Scientist: The target is the damage-inducible protein DinB from Paenibacillus.

Target sequence: MKTIKCMMDHLYWADERILHALEEGEIKNKELLKLVRHVAVAEQVWLSRLQGKGSTQYSLWEEAEELASIRTMFEQNAEQYRTYIAGLEESELDVMIDYTNQSGVPFQTSVRDILLQVLLHGQYHRGQINRALRIESAEPVQVDYITFARLK

Starting binder sequence: MKLEEYFTESQQALIRKYIAAFKARGLKGTRETIENLVFDVDQEQMFMGLTYEEQLELMRDAFNE

The two are predicted to dock like this:
């Protein structure tokens, strides 16, 4: 539980650092904003699955409207994940969640592995976002876990 | 674009399984269906150097084969 909570804290911090960099750089590249929005949507989809809700209501790959709306999505995600984690007991990490993917294919995945998927998927795309920021001649963002750990 | 240029045989099989699931539901290769397919592949198998537009084209071509 301690490790999962710490990794979630890193996710909240890393998402905020990405958003701040995009806002400071006044980034308007639609493909980059779409990728940033995708990270937020994936967080929402997985949380809905954790909560036993449907996950097909999300606009998965919509072009980003404005950066402010993407920020709102990440802020809502962070609040909802914190609430979910705060109510989660150690024994519940191994509880199996039933869900279907967007294709309609059924899966069973533990709470633990779903949270790991959210964490790792986000970090993978933050690497892609940093590569795109460099291409835009903006400053890449330090979002590695070790950077976060040193700030505590 | 061809799946075998970008994916292993097991990844190709998984993608075809997802395509078949959409088709079994009567869904066509619309933008929305292809975007849902790309999301599933991204969450399961998608660690490639493809842009989003390339991912869409690849999945659309595979869906319509």
């Amino acid at each position: 539980m301690k490790t999962i909570k710490c990794m979630m804290d890193h996710l909240y911090w890393a998402d905020e650092r990405i958003l701040h960099a995009l806002e400071e750089g006044e980034i308007k590249n639609k493909e980059l904003l779409k990728l940033v929005r995708h990270v937020a949507v994936a967080e929402q989809v997985w949380l809905s699955r954790l909560q036993g809700k449907g996950s097909t209501q999300y606009s998965l790959w919509e072009e980003a409207e404005e950066l402010a709306s993407i920020r709102t999505m990440f802020e809502q995600n962070a609040e909802q994940y914190r609430t979910y984690i705060a109510g989660l007991e150690e024994s519940e990490l191994d509880v199996m969640i039933d869900y279907t993917n967007q294709s309609g294919v059924p899966f069973q995945t533990s709470v633990r592995d779903i949270l790991l998927q959210v964490l790792l998927h986000g970090q993978y795309h933050r690497g892609q976002i940093n590569r795109a920021l460099r291409i835009e001649s903006a400053e890449p963002v330090q979002v590695d876990y070790i950077t976060f750990a040193r700030l505590k | 674009m061809k799946l075998e240029e970008y994916f292993t045989e097991s990844q190709q099989a998984l993608i075809r399984k997802y395509i078949a699931a959409f088709k079994a539901r009567g869904l066509k290769g619309t933008r929305e269906t292809i975007e849902n397919l790309v999301f599933d592949v991204d969450q399961e198998q998608m660690f490639m150097g493809l842009t989003y537009e390339e991912q869409l084209e690849l999945m659309r071509d595979a869906f319509n084969e």

The structures, and every verdict on whether a swap helps, hurts or preserves binding, are computed rather than measured.

The first variant of the binder is Y18K/E44K/E53D. Y18, in helix 1, lies against the target's S103, V105 and F107. E44 grazes target F107, and E53 sits near the like-charged target E31. What happens?

Colleague: Computed binding goes down sharply, and no reliable bound structure emerges. Replacing a ring with a charged lysine beside nonpolar valine and phenylalanine is a plausible cause, though the three swaps can't be separated.

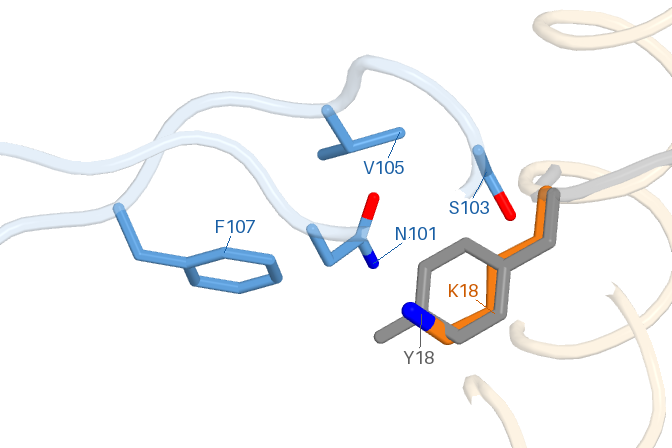
Y18K overlaid on the earlier pose near target S103, V105 and F107, with the old side chain gray, the new one orange and target residues blue. Each close-up shows one of several predicted models, with close polar atoms joined by dashes; some don't hold up in repeat predictions, and the text doesn't count them.

Scientist: What about A21H/D40Y? A21 touches target S103, while D40, in helix 2, hydrogen-bonds to target N101, S103 and the backbone of Q102 and S103.

Colleague: It ranks far worse, and its placement on the target is uncertain. Both new side chains are bulkier, and tyrosine probably cannot reproduce the hydrogen bonds of a compact carboxylate.

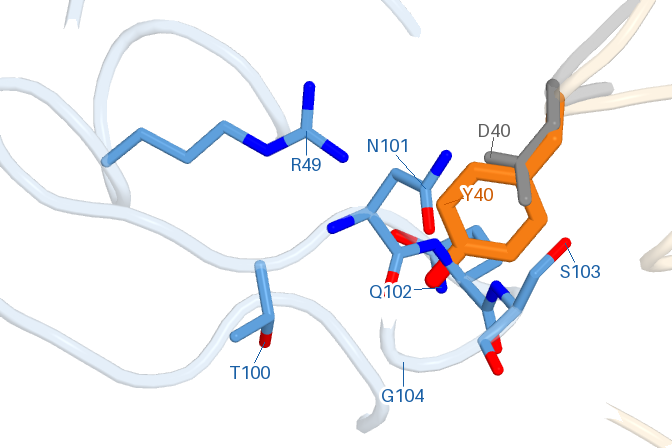
D40Y overlaid on the earlier pose near target N101, Q102 and S103.

Scientist: Next is F22R/F39W. F22 rests on target Q102 and S103, and F39 nestles among target H38, A42, V45, L60 and Q102.

Colleague: The pair is predicted to impair binding severely, with no dependable pose. Tryptophan may be too large for that pocket, or arginine may be a poor substitute for a nonpolar ring.

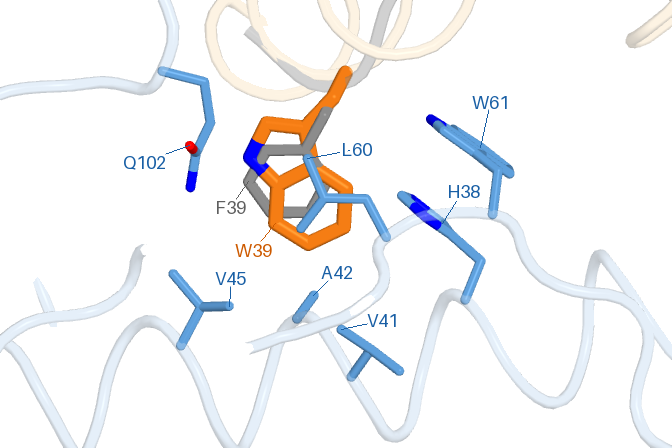
F39W with target H38, A42, V45, L60 and Q102.

Scientist: And M48D alone? That loop methionine only brushes target Y124.

Colleague: Computed binding goes up, so this becomes the parent sequence. D48 makes no lasting contact with the target here, so contacts don't explain the gain. An exposed loop position may simply suit a polar residue.

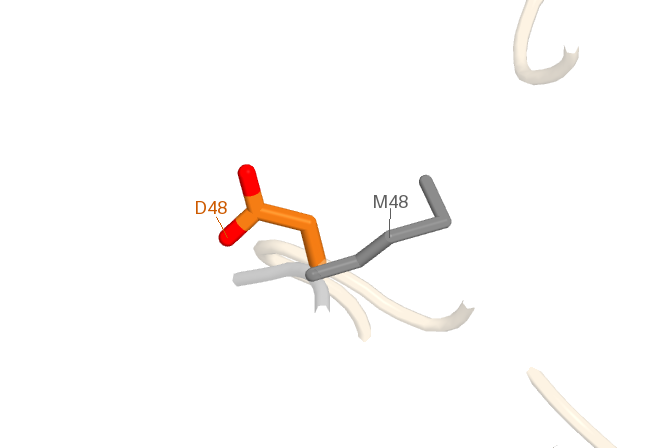
M48D, with no target residue close enough to draw.

Scientist: Then F22L/N36A. In the parent sequence, F22 touches target Q102 and S103, and N36, in helix 2, hydrogen-bonds to that Q102.

Colleague: This ranks better, and both swaps are carried forward. L22 keeps only the contact with target S103, which the binder's A21 no longer touches. A36 meets target Q102 without a hydrogen bond. Since contacts shrink, the benefit may lie in fit or in the helix-forming tendency of leucine and alanine.

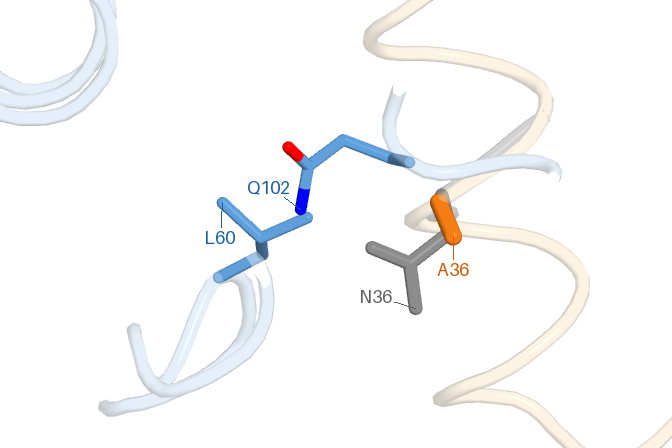
N36A beside target L60 and Q102.

Scientist: How does E32K/F47M fare? E32, in helix 2, leans on target W61, and the loop residue F47 skims target Y124.

Colleague: It ranks worse. Neither new residue holds a contact with the target, although the binder's D48 gains a hydrogen bond to target Y124. Losing the W61 contact or reversing the charge at 32 could be responsible.

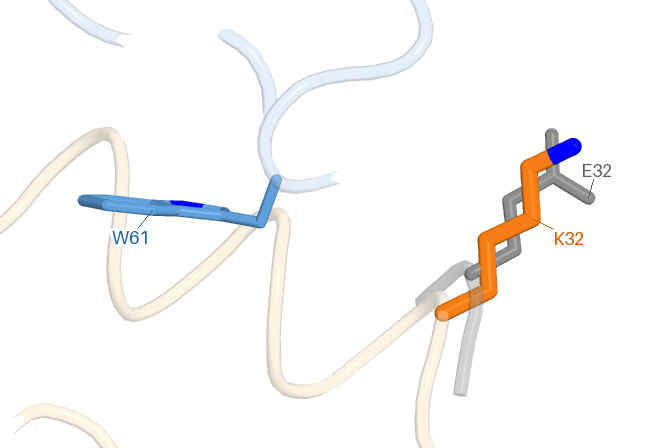
E32K near target W61.

Scientist: Consider D42T/Q43T/Y52W. D42 hydrogen-bonds to target H38, H121 and H125, and Q43 to target W46, Q117 and H121. Y52, in helix 3, lies against target K34, with its backbone bonded to target E31.

Colleague: Computed binding goes down. T42 hardly reaches the histidines, and T43 retains only a backbone bond to target Q117 and a contact with target W46. W52 keeps the old contacts and adds target W61. That and a few other new contacts apparently can't make up for the hydrogen bonds the threonines lose.

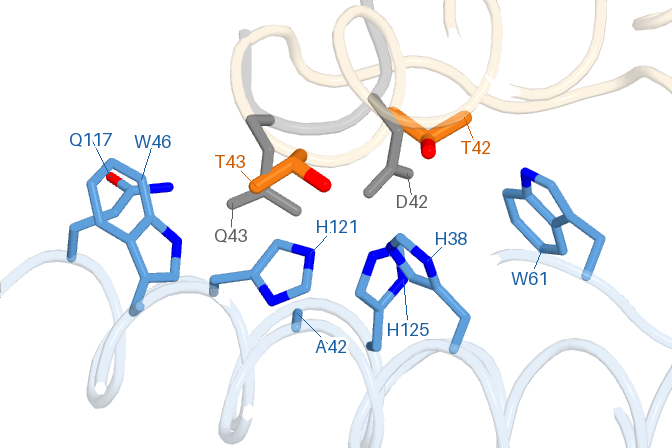
D42T and Q43T among target H38, W46, Q117, H121 and H125.

Scientist: What if the only swap is Y52D, replacing that ring against target K34?

Colleague: That is predicted to impair binding. D52 forms a salt bridge with target K34, but also puts negative charge near target E31, and the backbone bond is gone. A ring against the lysine seems worth more than an ion pair beside a like charge.

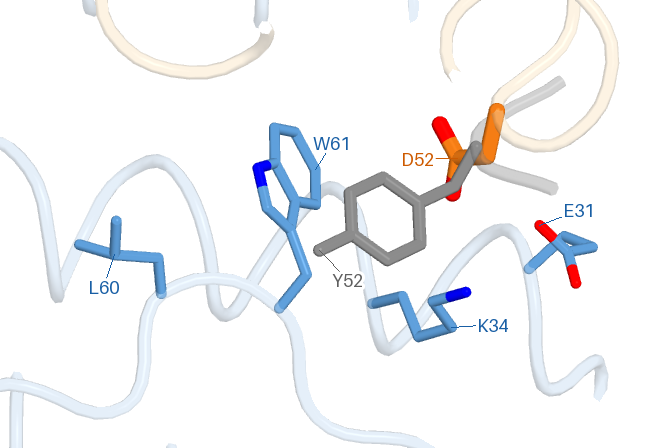
Y52D with target E31 and K34.

Scientist: Now L22H/T51Y. L22 touches target S103, and T51, in the loop, touches target E31.

Colleague: The variant ranks worse. H22 adds a hydrogen bond to target S103, but Y51 finds no stable partner. The binder's R25 loses its bond to the target's Q102 backbone, and its Y52 loses the one to target E31. Those losses may outweigh the new bond.

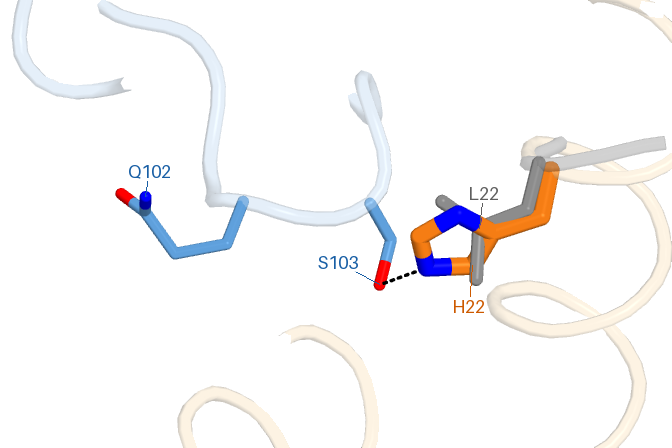
L22H beside target Q102 and S103.

Scientist: What does Q45F do? This loop glutamine rests on target Y124.

Colleague: Computed binding is essentially unchanged, so the parent sequence stays. F45 has no persistent target contact, but the binder's M46 now meets target Y124 and its D48 hydrogen-bonds to it. The neighbors seem to compensate.

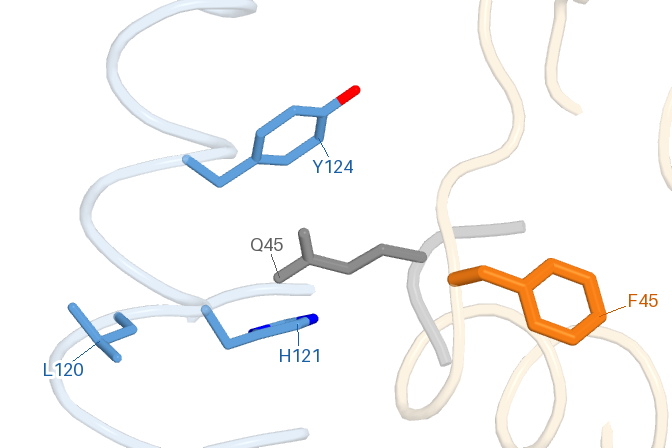
Q45F with target L120, H121 and Y124.

Scientist: And I15V/Y18F/T51S? I15, in helix 1, has no regular target contact. Y18 covers target S103, V105 and F107, and T51 touches target E31.

Colleague: It ranks about level and isn't kept. V15 stays off the target, S51 only grazes target E31, and F18 preserves all the tyrosine's contacts. That suggests the hydroxyl at 18 is dispensable.

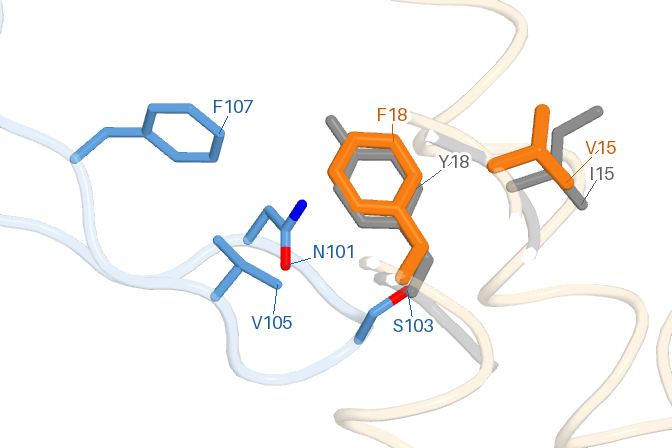
Y18F and I15V, with target S103, V105 and F107.

Scientist: Take Y18F/Q45F/F47M together. Y18 sits on that same patch, Q45 touches target Y124, and F47 just reaches it.

Colleague: The combination is predicted to improve binding and becomes the parent sequence. F18 holds the same contacts, while F45 and M47 make no consistent ones. The binder's M46 settles on target Y124, and its A36 leaves target Q102. Each swap has appeared in a level or worse variant, so they may work jointly, perhaps by reshaping the loop. The contacts don't settle it.

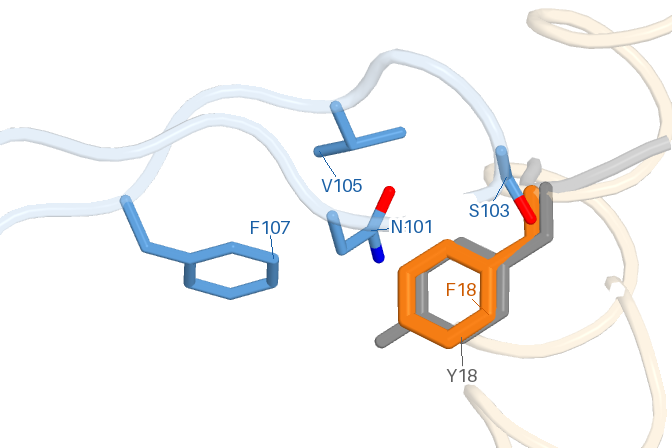
Y18F against target S103, V105 and F107.

Scientist: What about F39E? The ring now contacts target H38, A42, V45, L60, W61 and Q102.

Colleague: Computed binding goes down steeply. E39 hydrogen-bonds to target H38 and touches target L60, but the rest of the ring's packing disappears. Despite some new contacts nearby, the binder's D42 and Q43 lose their bonds to target H125 and W46, respectively. A charge in this largely nonpolar pocket is probably costly, and seems to unsettle its neighbors.

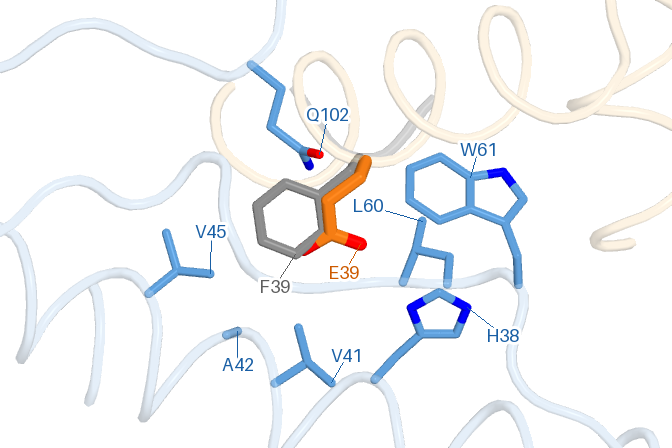
F39E among target H38, A42, V45, L60 and W61.

Scientist: Next comes F18M/R25F/F39Y. F18 covers target S103, V105 and F107, R25 in helix 1 bonds to the target backbone at Q102 and S103, and F39 occupies its pocket.

Colleague: This ranks far worse, with no trustworthy pose. Phenylalanine cannot donate arginine's hydrogen bonds, methionine lacks a flat ring, and tyrosine brings a hydroxyl to the pocket. Any of these could contribute.

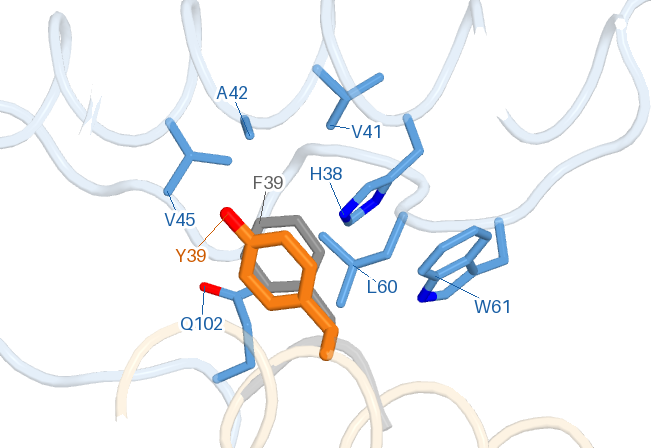
F39Y among target H38, A42, V45, L60 and W61.

Scientist: How about L22K/V38L/M46F? L22 touches target S103, V38 in helix 2 touches target W61, and M46 touches target Y124.

Colleague: They are predicted to impair binding. All three positions keep their partners, while K22 adds a bond to the target's Q102 backbone and F46 also reaches target H121. The contacts don't account for the decline, though crowding or a charge at 22 might.

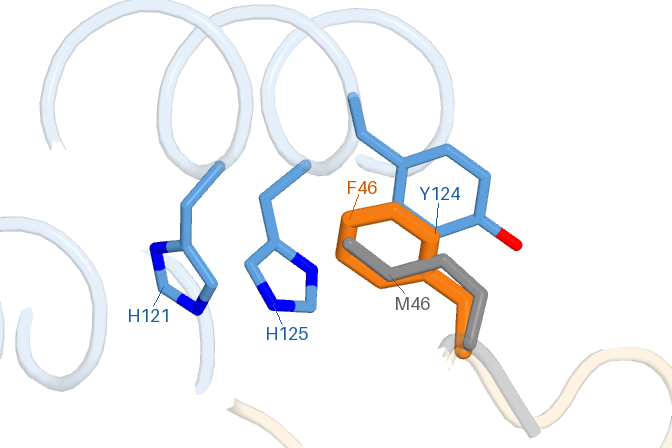
M46F with target H121, Y124 and H125.

Scientist: And T33V, at a helix 2 position with no sustained target contact?

Colleague: Computed binding holds about steady. The similarly shaped valine doesn't engage the target either, and the parent sequence stands.

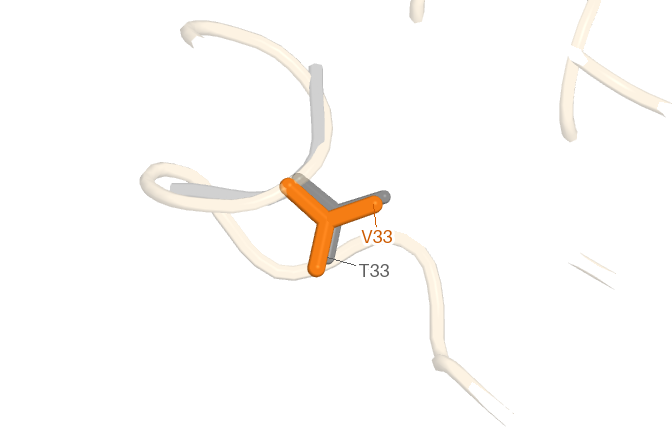
T33V, with no target residue near enough to show.

Scientist: What of M59L? That methionine, in helix 3, also stays off the target.

Colleague: It ranks much the same and isn't adopted. L59 makes no firm target contact. The binder's R31 is no longer close to the like-charged target K34, but this brings no evident benefit.

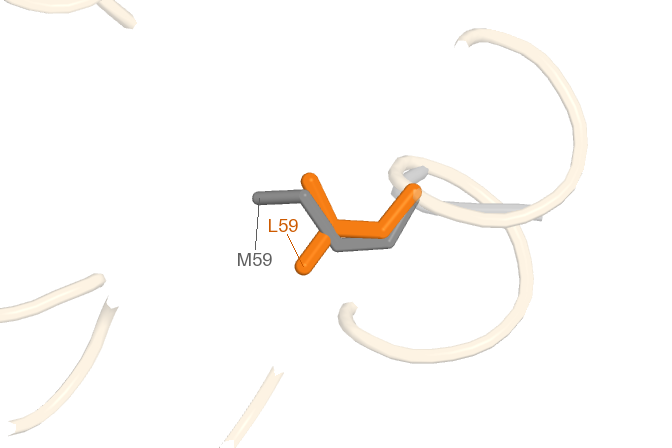
M59L, with no target residue within drawing range.

Scientist: Then D40S/D42N/D48M. D40 bonds to target Q102 and S103, D42 to target H38, H121 and H125, and D48 by now to target Y124.

Colleague: Computed binding goes down heavily, and the binder has no convincing position on the target. Three hydrogen-bonding carboxylates vanish together, and serine and asparagine may be inadequate stand-ins. The swap at 48 also undoes an earlier gain, so no single position can take the blame.

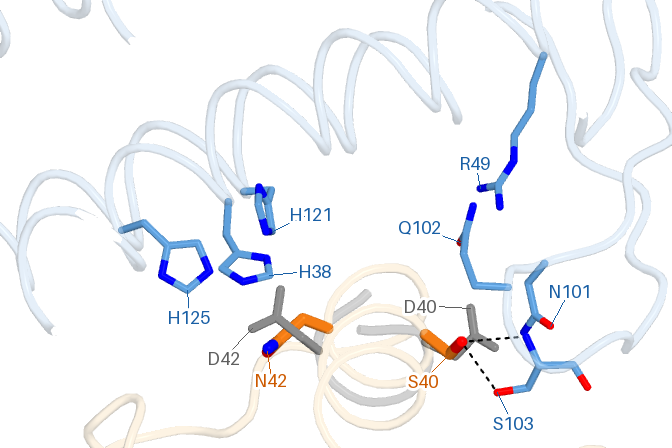
D40S and D42N with target H38, Q102, S103, H121 and H125.

Scientist: Which design comes out best overall?

Colleague: The one carrying Y18F/F22L/N36A/Q45F/F47M/M48D. It ranks far better than the start, and its interface is predicted with confidence.

Its sequence is: MKLEEYFTESQQALIRKFIAALKARGLKGTRETIEALVFDVDQEFMMDGLTYEEQLELMRDAFNE

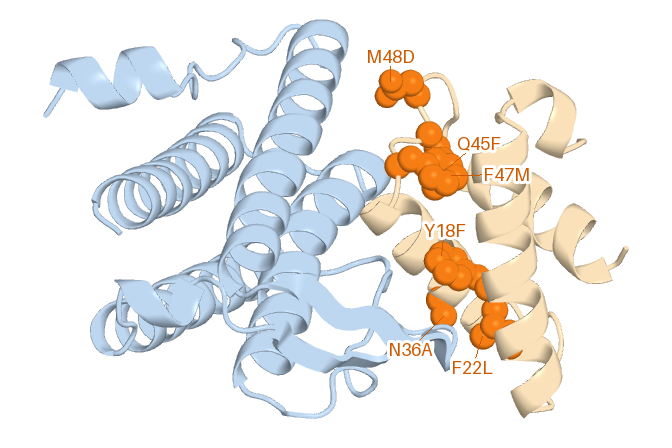
The final complex, with the target pale blue, the binder pale orange and side chains that differ from the start as orange spheres.

Scientist: So what does this target want from a binder?

Colleague: The predictions favor a helix 2 that pairs nonpolar packing with hydrogen bonds. Binder F39 fills the pocket around target A42, V45 and L60, with binder E35 and V38 against target W61. Aspartate at 40 holds the target's Q102 and S103, aspartate at 42 meets target H38, H121 and H125, and glutamine at 43 reaches target W46, Q117 and H121.

Around that core, they favor an aromatic ring at binder position 18 against target V105 and F107, leucine at 22 together with alanine at 36, and arginine at 25 for the target backbone. M46 and D48 in the binder's loop meet target Y124, and a ring at 52 lies against target K34 and W61. Conservative swaps at 33 and 59 matter little.

The clearest things to avoid are an acidic residue at 39 or 52, since each lowers computed binding on its own. Larger rings at 39, polar or charged residues at 22, and replacements at 40, 42 or 43 also look unfavorable, though that evidence comes from combined swaps. An extra hydrogen bond or salt bridge is no guarantee of better predicted binding, especially when it costs existing packing.